The target is RelE, the mRNA-degrading endonuclease of the RelBE toxin-antitoxin system from Actinomycetota.

Target sequence: MTEGEPYELVLTPPATRALRDKLPEPVAVAVIEFLTTALIGNPQRVGKALRDDLAGIWSARRGTYRVLYRINEAQREVVVLRIEHRRDVYRPF

Starting antibody Fv, numbered sequentially along each chain: VH: EVQLVQSGAEVKKPGSSVKVSCKASGYTFTDNYIHWVRQAPGQGLEWIGEIDFLFDLTNYNQKFKDRATLTVDKSTSTAYMELSSLRSEDTAVYYCAREGEDPNLYYYLDIWGQGTLVTVSS VL: DIQMTQSPSSVSASVGDRVTITCKASQGIIKALAWYQQKPGKSPKLLIYAGNNLYSGVPSRFSDSGSGTDFTLTISSLQPEDFATYFCQQSYSDSWTFGGGTKVEIK

Folding the sequences together gives this model.
């Protein structure tokens, strides 16, 4: 059975601000647990690759919230770009 | 396979309340919103609100905010819409609907319940 | 709230006709728009979402165009099963809204 080391988690400033200041506390707790367990364990399985102009970005769902991230295979890290309510992510980048 | 099955028709008196159920099956509830939409006889569609199954977070059309209550029961995969202080103009078919999602984060209602007729008459 | 204005409110057409239905948003919604078909006594059915994305099982005679505020649903060659009421809906804002509907009737 193939087993890889967990990815390193990297939070960008927008992601950090969301966890600290914008998400409801129960949501922030659940998102942190997701980031530090499932996401870094298998980021390709827990999310979906975005297409077209957003190629290279991934999106994972936690209820009504979306975690947008990149997977840096060379450094084996997951870079969390945004954590927002689904309606606030109309323009990903 | 993926279905939303609603409770049966109801006849209510003005001033009372109604609670409509919507049982979901064939998909993962933690990933989706359930929306509620109504349609008065011969009229268009009116969005009441939405709830997610994971956090029980709700968002209401302001028109209904003081009278509508959306809840979920994760153990039975059932969403509920309660509308209080009923008036004759609340006579409508009430639908629940599942929110689908596009990979690029656009949203739509892809699976609809069969509708529940609520008649409010004195 | 973002108001969605549909026109016309009804149209009489024959099988084989090209039918267009317009939907205008009171502010820009990018492509956060969906179209639904509803037959009498039935639940709405999703046709198209987020521009040119036909929902599974929807015939290719249905298409849409537009972005921002002005959107058009086109039925290129009307079939007997297409006589129904059509609704647009925006999902851009926190409060979703529907257009008033367009009834497509047999002439």

All structures and outcomes here are computed predictions, and none has been confirmed by experiment.

Carrying H:N104I/L:Y92A (H: marks the heavy chain, L: the light), the first candidate is predicted to bind less well than its parent, the starting design. The replacements trade a polar amide in CDR-H3 for a branched hydrocarbon and strip an aromatic ring from CDR-L3. Neither design can be placed reliably on the target, and the two effects cannot be separated. The start remains the parent.

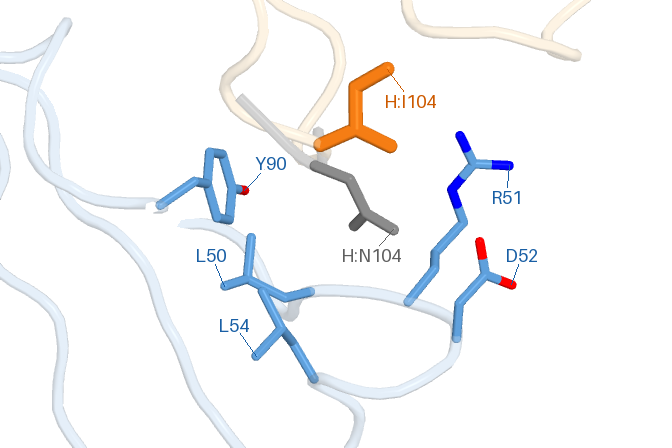
H:N104I is shown with the old side chain in gray, the new one in orange, and target residues L50, R51, D52, L54 and Y90 in blue. Each close-up shows one of several predicted models, with close polar atoms joined by dashes; the description keeps to bonds found in a majority of the models.

Modeling suggests that with H:N104W, the binder loses affinity for RelE. This time the CDR-H3 position changes alone, taking a bulky indole. It may prefer something small and polar, but with the docking uncertain both before and after, that is only an inference.

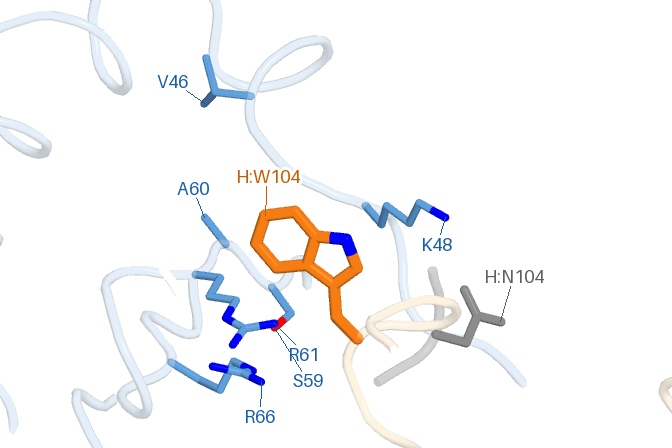
H:N104W is shown with target K48, S59, R61 and R66, the old binder laid onto the new pose.

Bottom line on L:Y92S: predicted binding is about the same. Serine keeps a hydroxyl in CDR-L3 while giving up the ring. There is no dependable pose to show what either side chain touches, and the replacement is not carried forward.

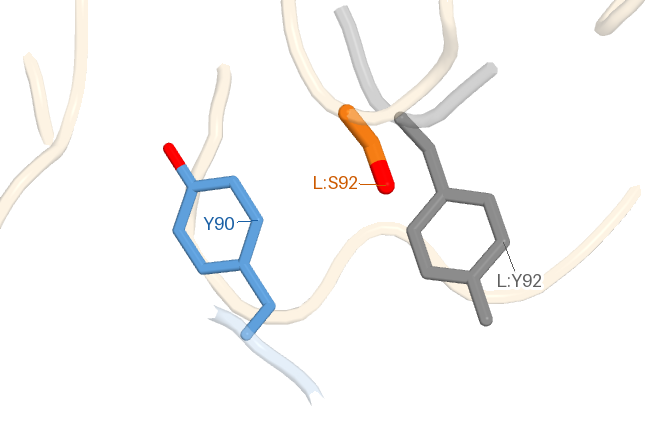
L:Y92S is shown with target Y90.

The H:F55M variant shows poorer predicted binding. A flat, rigid ring in CDR-H2 becomes a flexible thioether chain. Both are hydrophobic, so shape may matter here, although neither model is certain enough to tie that idea to a contact.

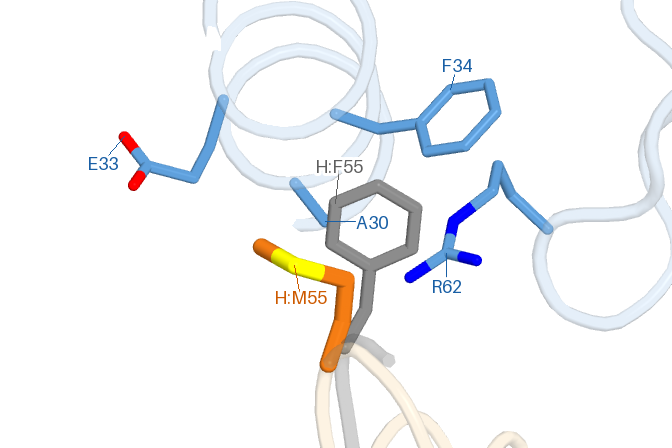
H:F55M is shown with target A30, E33, F34 and R62, the old binder laid onto the new pose.

Swap in H:E50W and the candidate is expected to end up a weaker binder. CDR-H2 loses a negative charge and gains a large aromatic group. Either could be costly, and the unsettled poses cannot tell us which.

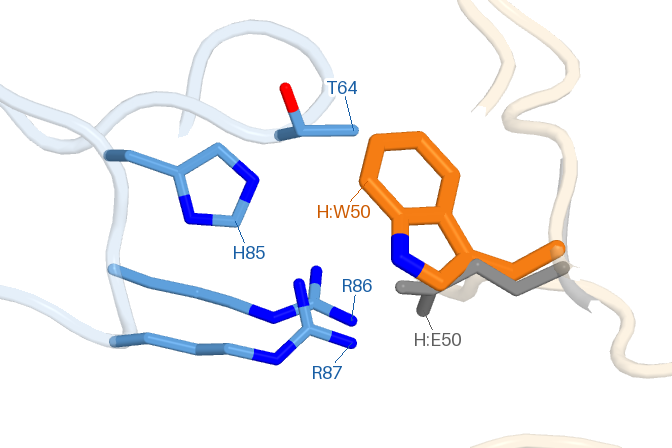
H:E50W is shown with target T64, H85, R86 and R87.

With L:S91L, the binder is impaired in modeled binding relative to the parent. Leucine needs more room in CDR-L3 than serine does, and its side chain cannot form hydrogen bonds. The placement on RelE is again too doubtful to explain the loss.

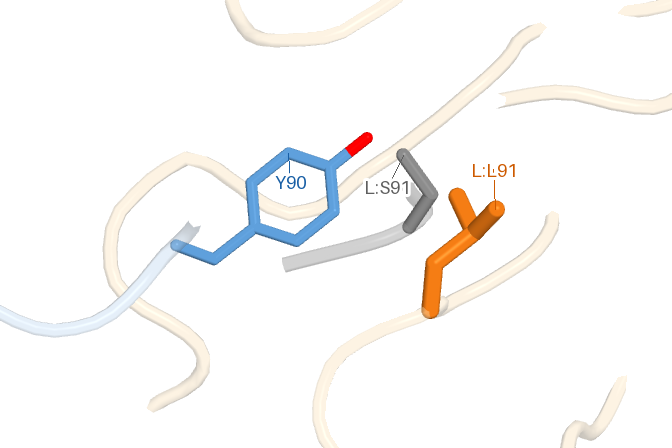
L:S91L is shown with target Y90.

Modeling suggests that H:F55L costs the binder affinity. Like methionine, leucine keeps this CDR-H2 position greasy while removing its ring. No trustworthy contacts are available, but together the two results suggest that hydrophobicity alone does not substitute for phenylalanine. The parent is still the starting design.

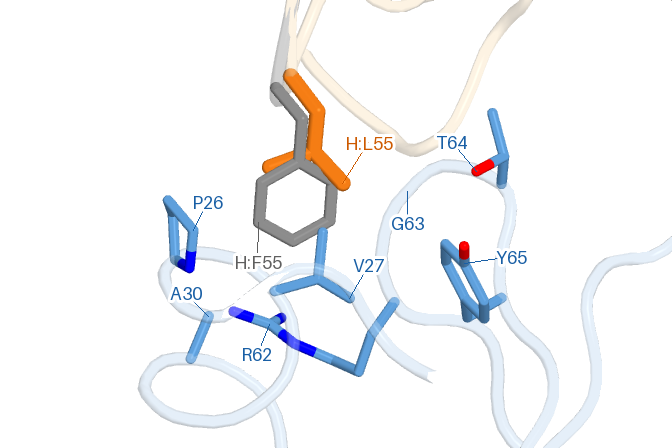
H:F55L is shown with target V27, A30, R62 and G63.

The verdict on H:Y33V: improved predicted binding. Where the parent has no well-defined position on RelE, this candidate does, with the CDR-H1 valine resting against target T64. A compact, branched side chain is a good match for threonine's methyl group, and the larger tyrosine may have prevented a close approach. This candidate becomes the parent.

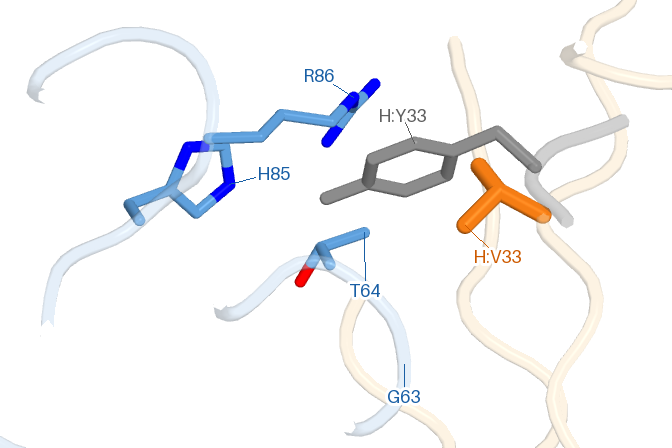
H:Y33V is shown with target G63, T64, H85 and R86.

The H:P103Y variant shows better binding in the model. The CDR-H3 proline only grazes A49, L50 and R51 in a target loop. Tyrosine lies against target K48 and R51, and its backbone forms a hydrogen bond with that of R51. Next door, H:D102 gains a backbone hydrogen bond to target K48.

Replacing proline frees a backbone NH and relaxes the loop's geometry, while an aromatic ring suits the long stems of lysine and arginine. Both plausibly help, and H:P103Y joins H:Y33V in the parent.

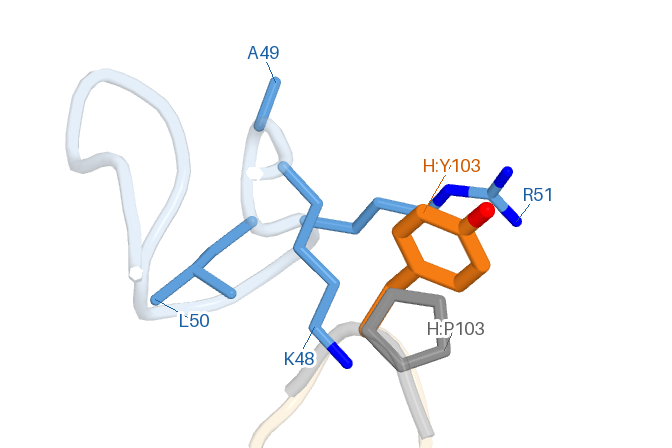
H:P103Y is shown with target K48, A49, L50 and R51.

Carrying H:D52L/H:Y107D, the binder is predicted to be far weaker than the parent. Beforehand, H:D52 in CDR-H2 sits against target G63 and T64, hydrogen bonding to both the backbone and side chain of T64, while H:Y107 in CDR-H3 leans on target R86. Afterward, the complex has no reliable arrangement. This candidate alone cannot assign the damage to either replacement, and the pair is dropped.

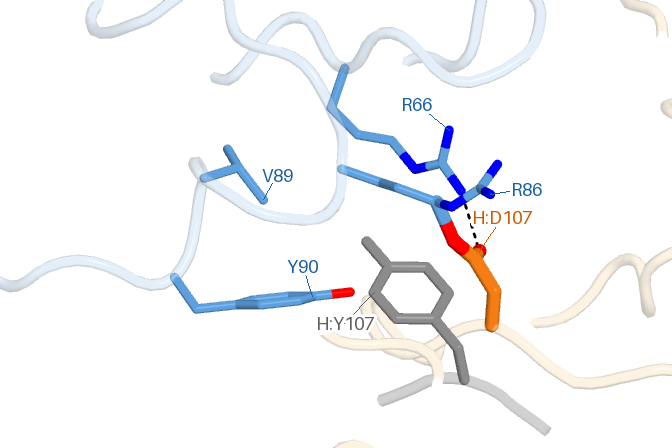
H:Y107D is shown with target R66, R86, V89 and Y90.

Modeling suggests that with H:D52L alone, the binder loses a great deal of affinity. The pose again becomes uncertain, so this replacement is enough to cause a collapse like that of the pair. Leucine is close to aspartate in shape but has no side-chain oxygens to accept hydrogen bonds from target T64. Those bonds probably help anchor CDR-H2, and the parent keeps its aspartate.

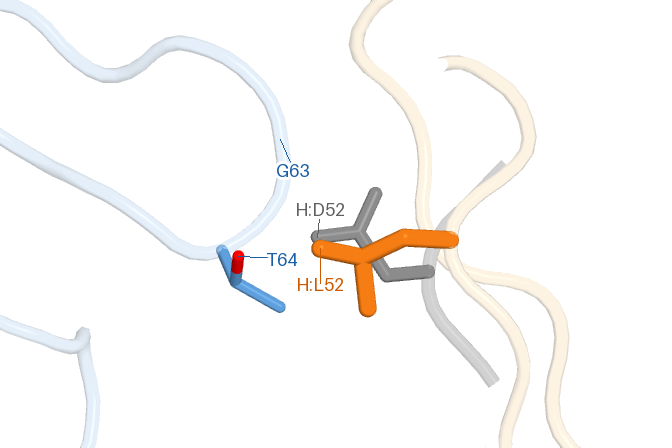
H:D52L is shown with target G63 and T64.

Bottom line on H:N59P: poorer predicted binding. The CDR-H2 asparagine only brushes target R87, and proline makes no lasting contact. Elsewhere, H:D31 gains packing against target R61, but L:D94 ends up near another negative charge, target D88. That repulsion, or proline's constraint on the backbone, may matter more than the faint contact lost. The parent stands.

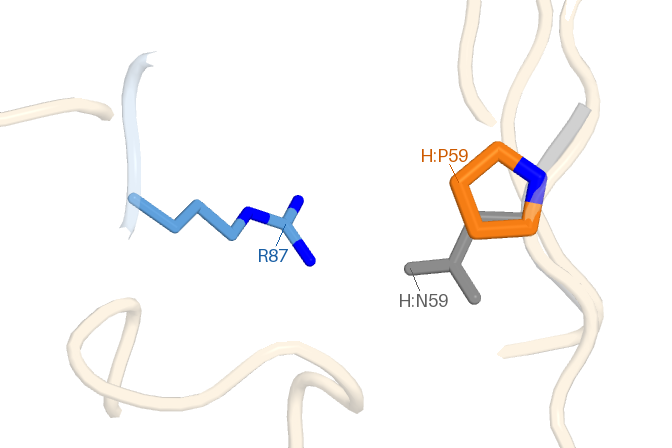
H:N59P is shown with target R87.

The H:H35P variant shows essentially unchanged binding in the prediction. This CDR-H1 histidine is at the edge of contact with target R86 and R87, and proline has no consistent contact with RelE. The histidine appears to contribute little directly, but with no gain from replacing it, it stays.

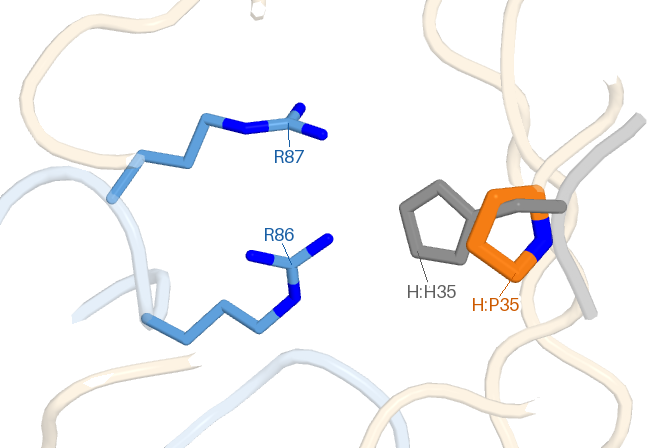
H:H35P is shown with target R86 and R87.

Swap in H:Y107S and the candidate is expected to bind much like the parent. The ring's packing against target R86 gives way to glancing contacts with R66, R86 and Y90, and H:E50 loses its salt bridge to target R87. In exchange, H:V33 reaches target G63, L:W96 meets target R86, and H:E99 gains a backbone hydrogen bond to target R61. These shifts may cancel out, which would make the ring dispensable. The parent is unchanged.

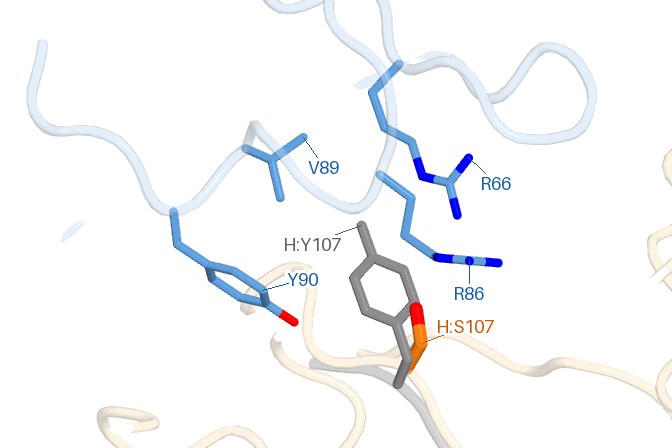
H:Y107S is shown with target R66, R86, V89 and Y90.

Carrying H:N32D/H:Y107T, the binder improves on the parent in predicted binding. In CDR-H1, position 32 makes only marginal contact with target R61, as either asparagine or aspartate. In CDR-H3, threonine gives up the ring's packing and just skims target R86 and Y90. H:D31 also loses its backbone hydrogen bond to target R61, and H:E50 its salt bridge to target R87.

These contacts do not explain the gain. An added negative charge near an arginine could help, but neither replacement is tested alone. Both pass into the new parent.

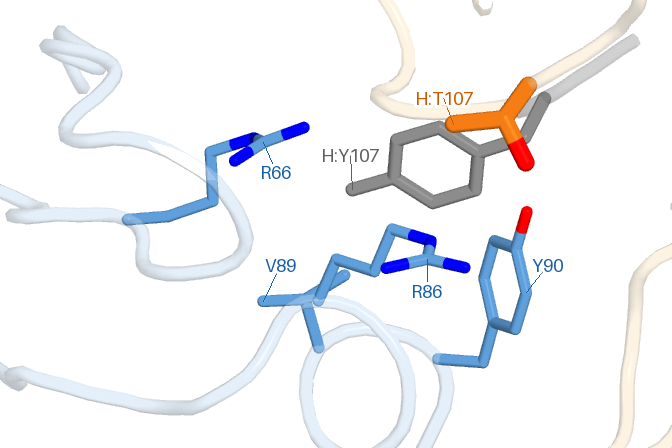
H:Y107T is shown with target R66, R86, V89 and Y90.

Modeling suggests that with H:V33I, the binder gains affinity. Valine packs against only target T64, whereas isoleucine, one carbon larger, also reaches G63 and R86. Nearby, H:D31 engages target R61 through packing, a backbone hydrogen bond and a salt bridge. Target R66, meanwhile, loses a salt bridge from H:E99 and packing from H:E101.

With isoleucine ahead of valine, and valine ahead of tyrosine, this CDR-H1 position seems to suit a medium aliphatic side chain that fills the space without crowding it. This candidate becomes the parent.

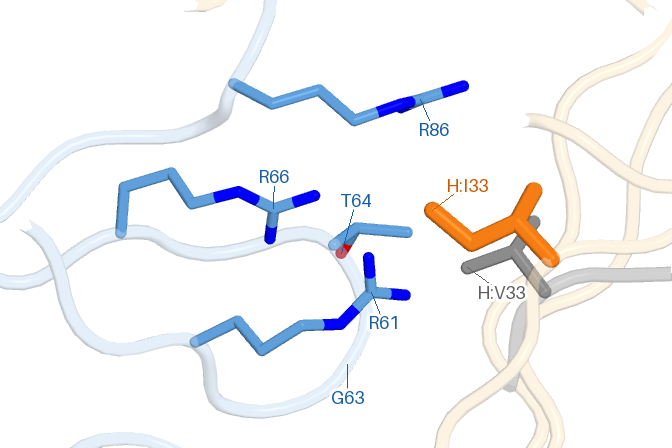
H:V33I is shown with target R61, G63, T64, R66 and R86.

The verdict on H:F55T: weaker computed binding. The CDR-H2 phenylalanine spans V27 and A30 on a target helix, along with R62 and G63. Threonine barely reaches V27, and packing is also lost between H:D31 and target R61 and between L:D94 and target R87. Since methionine and leucine also fall short in the starting design, a broad aromatic face probably covers this patch best. Phenylalanine stays.

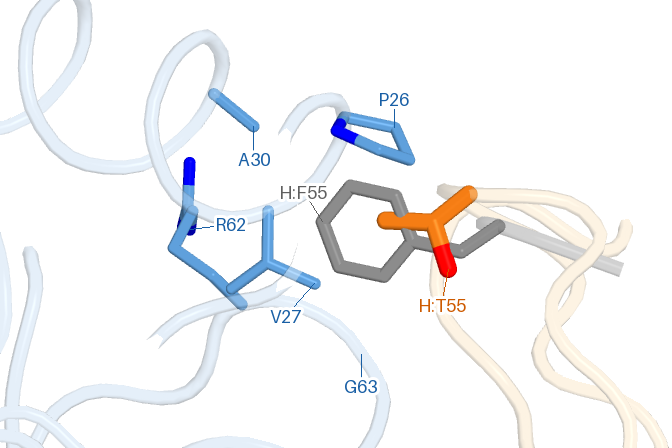
H:F55T is shown with target P26, V27, A30, R62 and G63.

The H:H35E variant shows poorer predicted binding. Where the CDR-H1 histidine hardly meets target R86 and R87, glutamate forms salt bridges with both, so the contacts alone do not account for the result. H:E50 and H:E99 already pair with target R86, and another carboxylate may bring more repulsion and desolvation cost than it repays. That would fit the tolerance for uncharged proline here. The replacement is not kept.

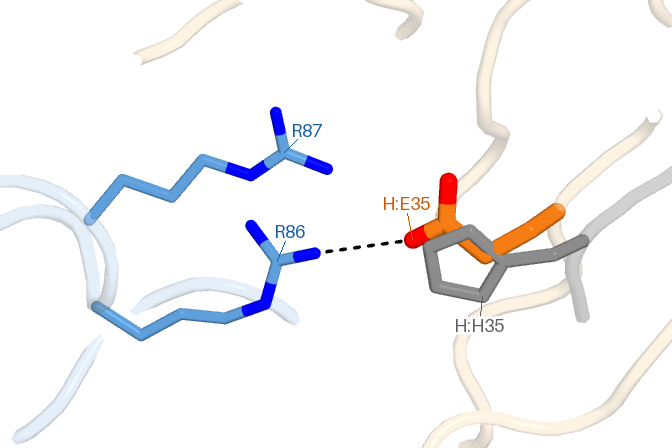
H:H35E is shown with target R86 and R87.

The best design overall is the candidate that introduces H:V33I, which differs from the start by H:N32D/H:Y33I/H:P103Y/H:Y107T. It is predicted to bind far better than the start, with moderate confidence in its modeled interface.

Final sequence: VH: EVQLVQSGAEVKKPGSSVKVSCKASGYTFTDDIIHWVRQAPGQGLEWIGEIDFLFDLTNYNQKFKDRATLTVDKSTSTAYMELSSLRSEDTAVYYCAREGEDYNLYTYLDIWGQGTLVTVSS VL: DIQMTQSPSSVSASVGDRVTITCKASQGIIKALAWYQQKPGKSPKLLIYAGNNLYSGVPSRFSDSGSGTDFTLTISSLQPEDFATYFCQQSYSDSWTFGGGTKVEIK

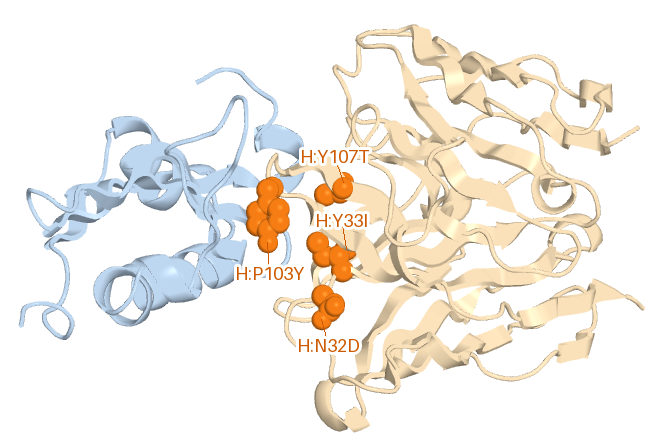
The whole final complex is shown with the target in pale blue, the binder in pale orange, and the side chains that differ from the start as orange spheres.

So what does RelE want from a binder? Around target R62, G63 and T64, the predictions favor a close fit: a medium, branched hydrophobe at H:I33, a hydrogen-bonding carboxylate at H:D52, and an aromatic ring at H:F55 that extends to the neighboring helix, with H:L54 packing alongside. Along the target loop from K48 to L54, they favor an aromatic residue with an available backbone at H:Y103 and a small polar one at H:N104, which hydrogen bonds to target D52.

Acidic side chains meet the target's positive charges in the model, with H:D31 at R61, H:E50 and H:E99 at R86, H:E101 at K48 and R66, and L:D94 resting against R87. Target Y90 is surrounded by hydrophobic and aromatic partners: H:L105, H:Y106, L:I30, L:A32 and L:Y92. H:D32 and H:T107 are favored as a pair, and heavy position 107 does not appear to need a ring.

The predictions argue most strongly against trading H:D52 for leucine. They also disfavor removing the ring of H:F55, putting tyrosine in place of H:I33 or proline in place of H:N59, and adding hydrophobic bulk at H:E50, H:N104 or L:S91. Even on this basic surface, more acid is not always favored: glutamate in place of H:H35 makes new salt bridges and still lowers predicted binding.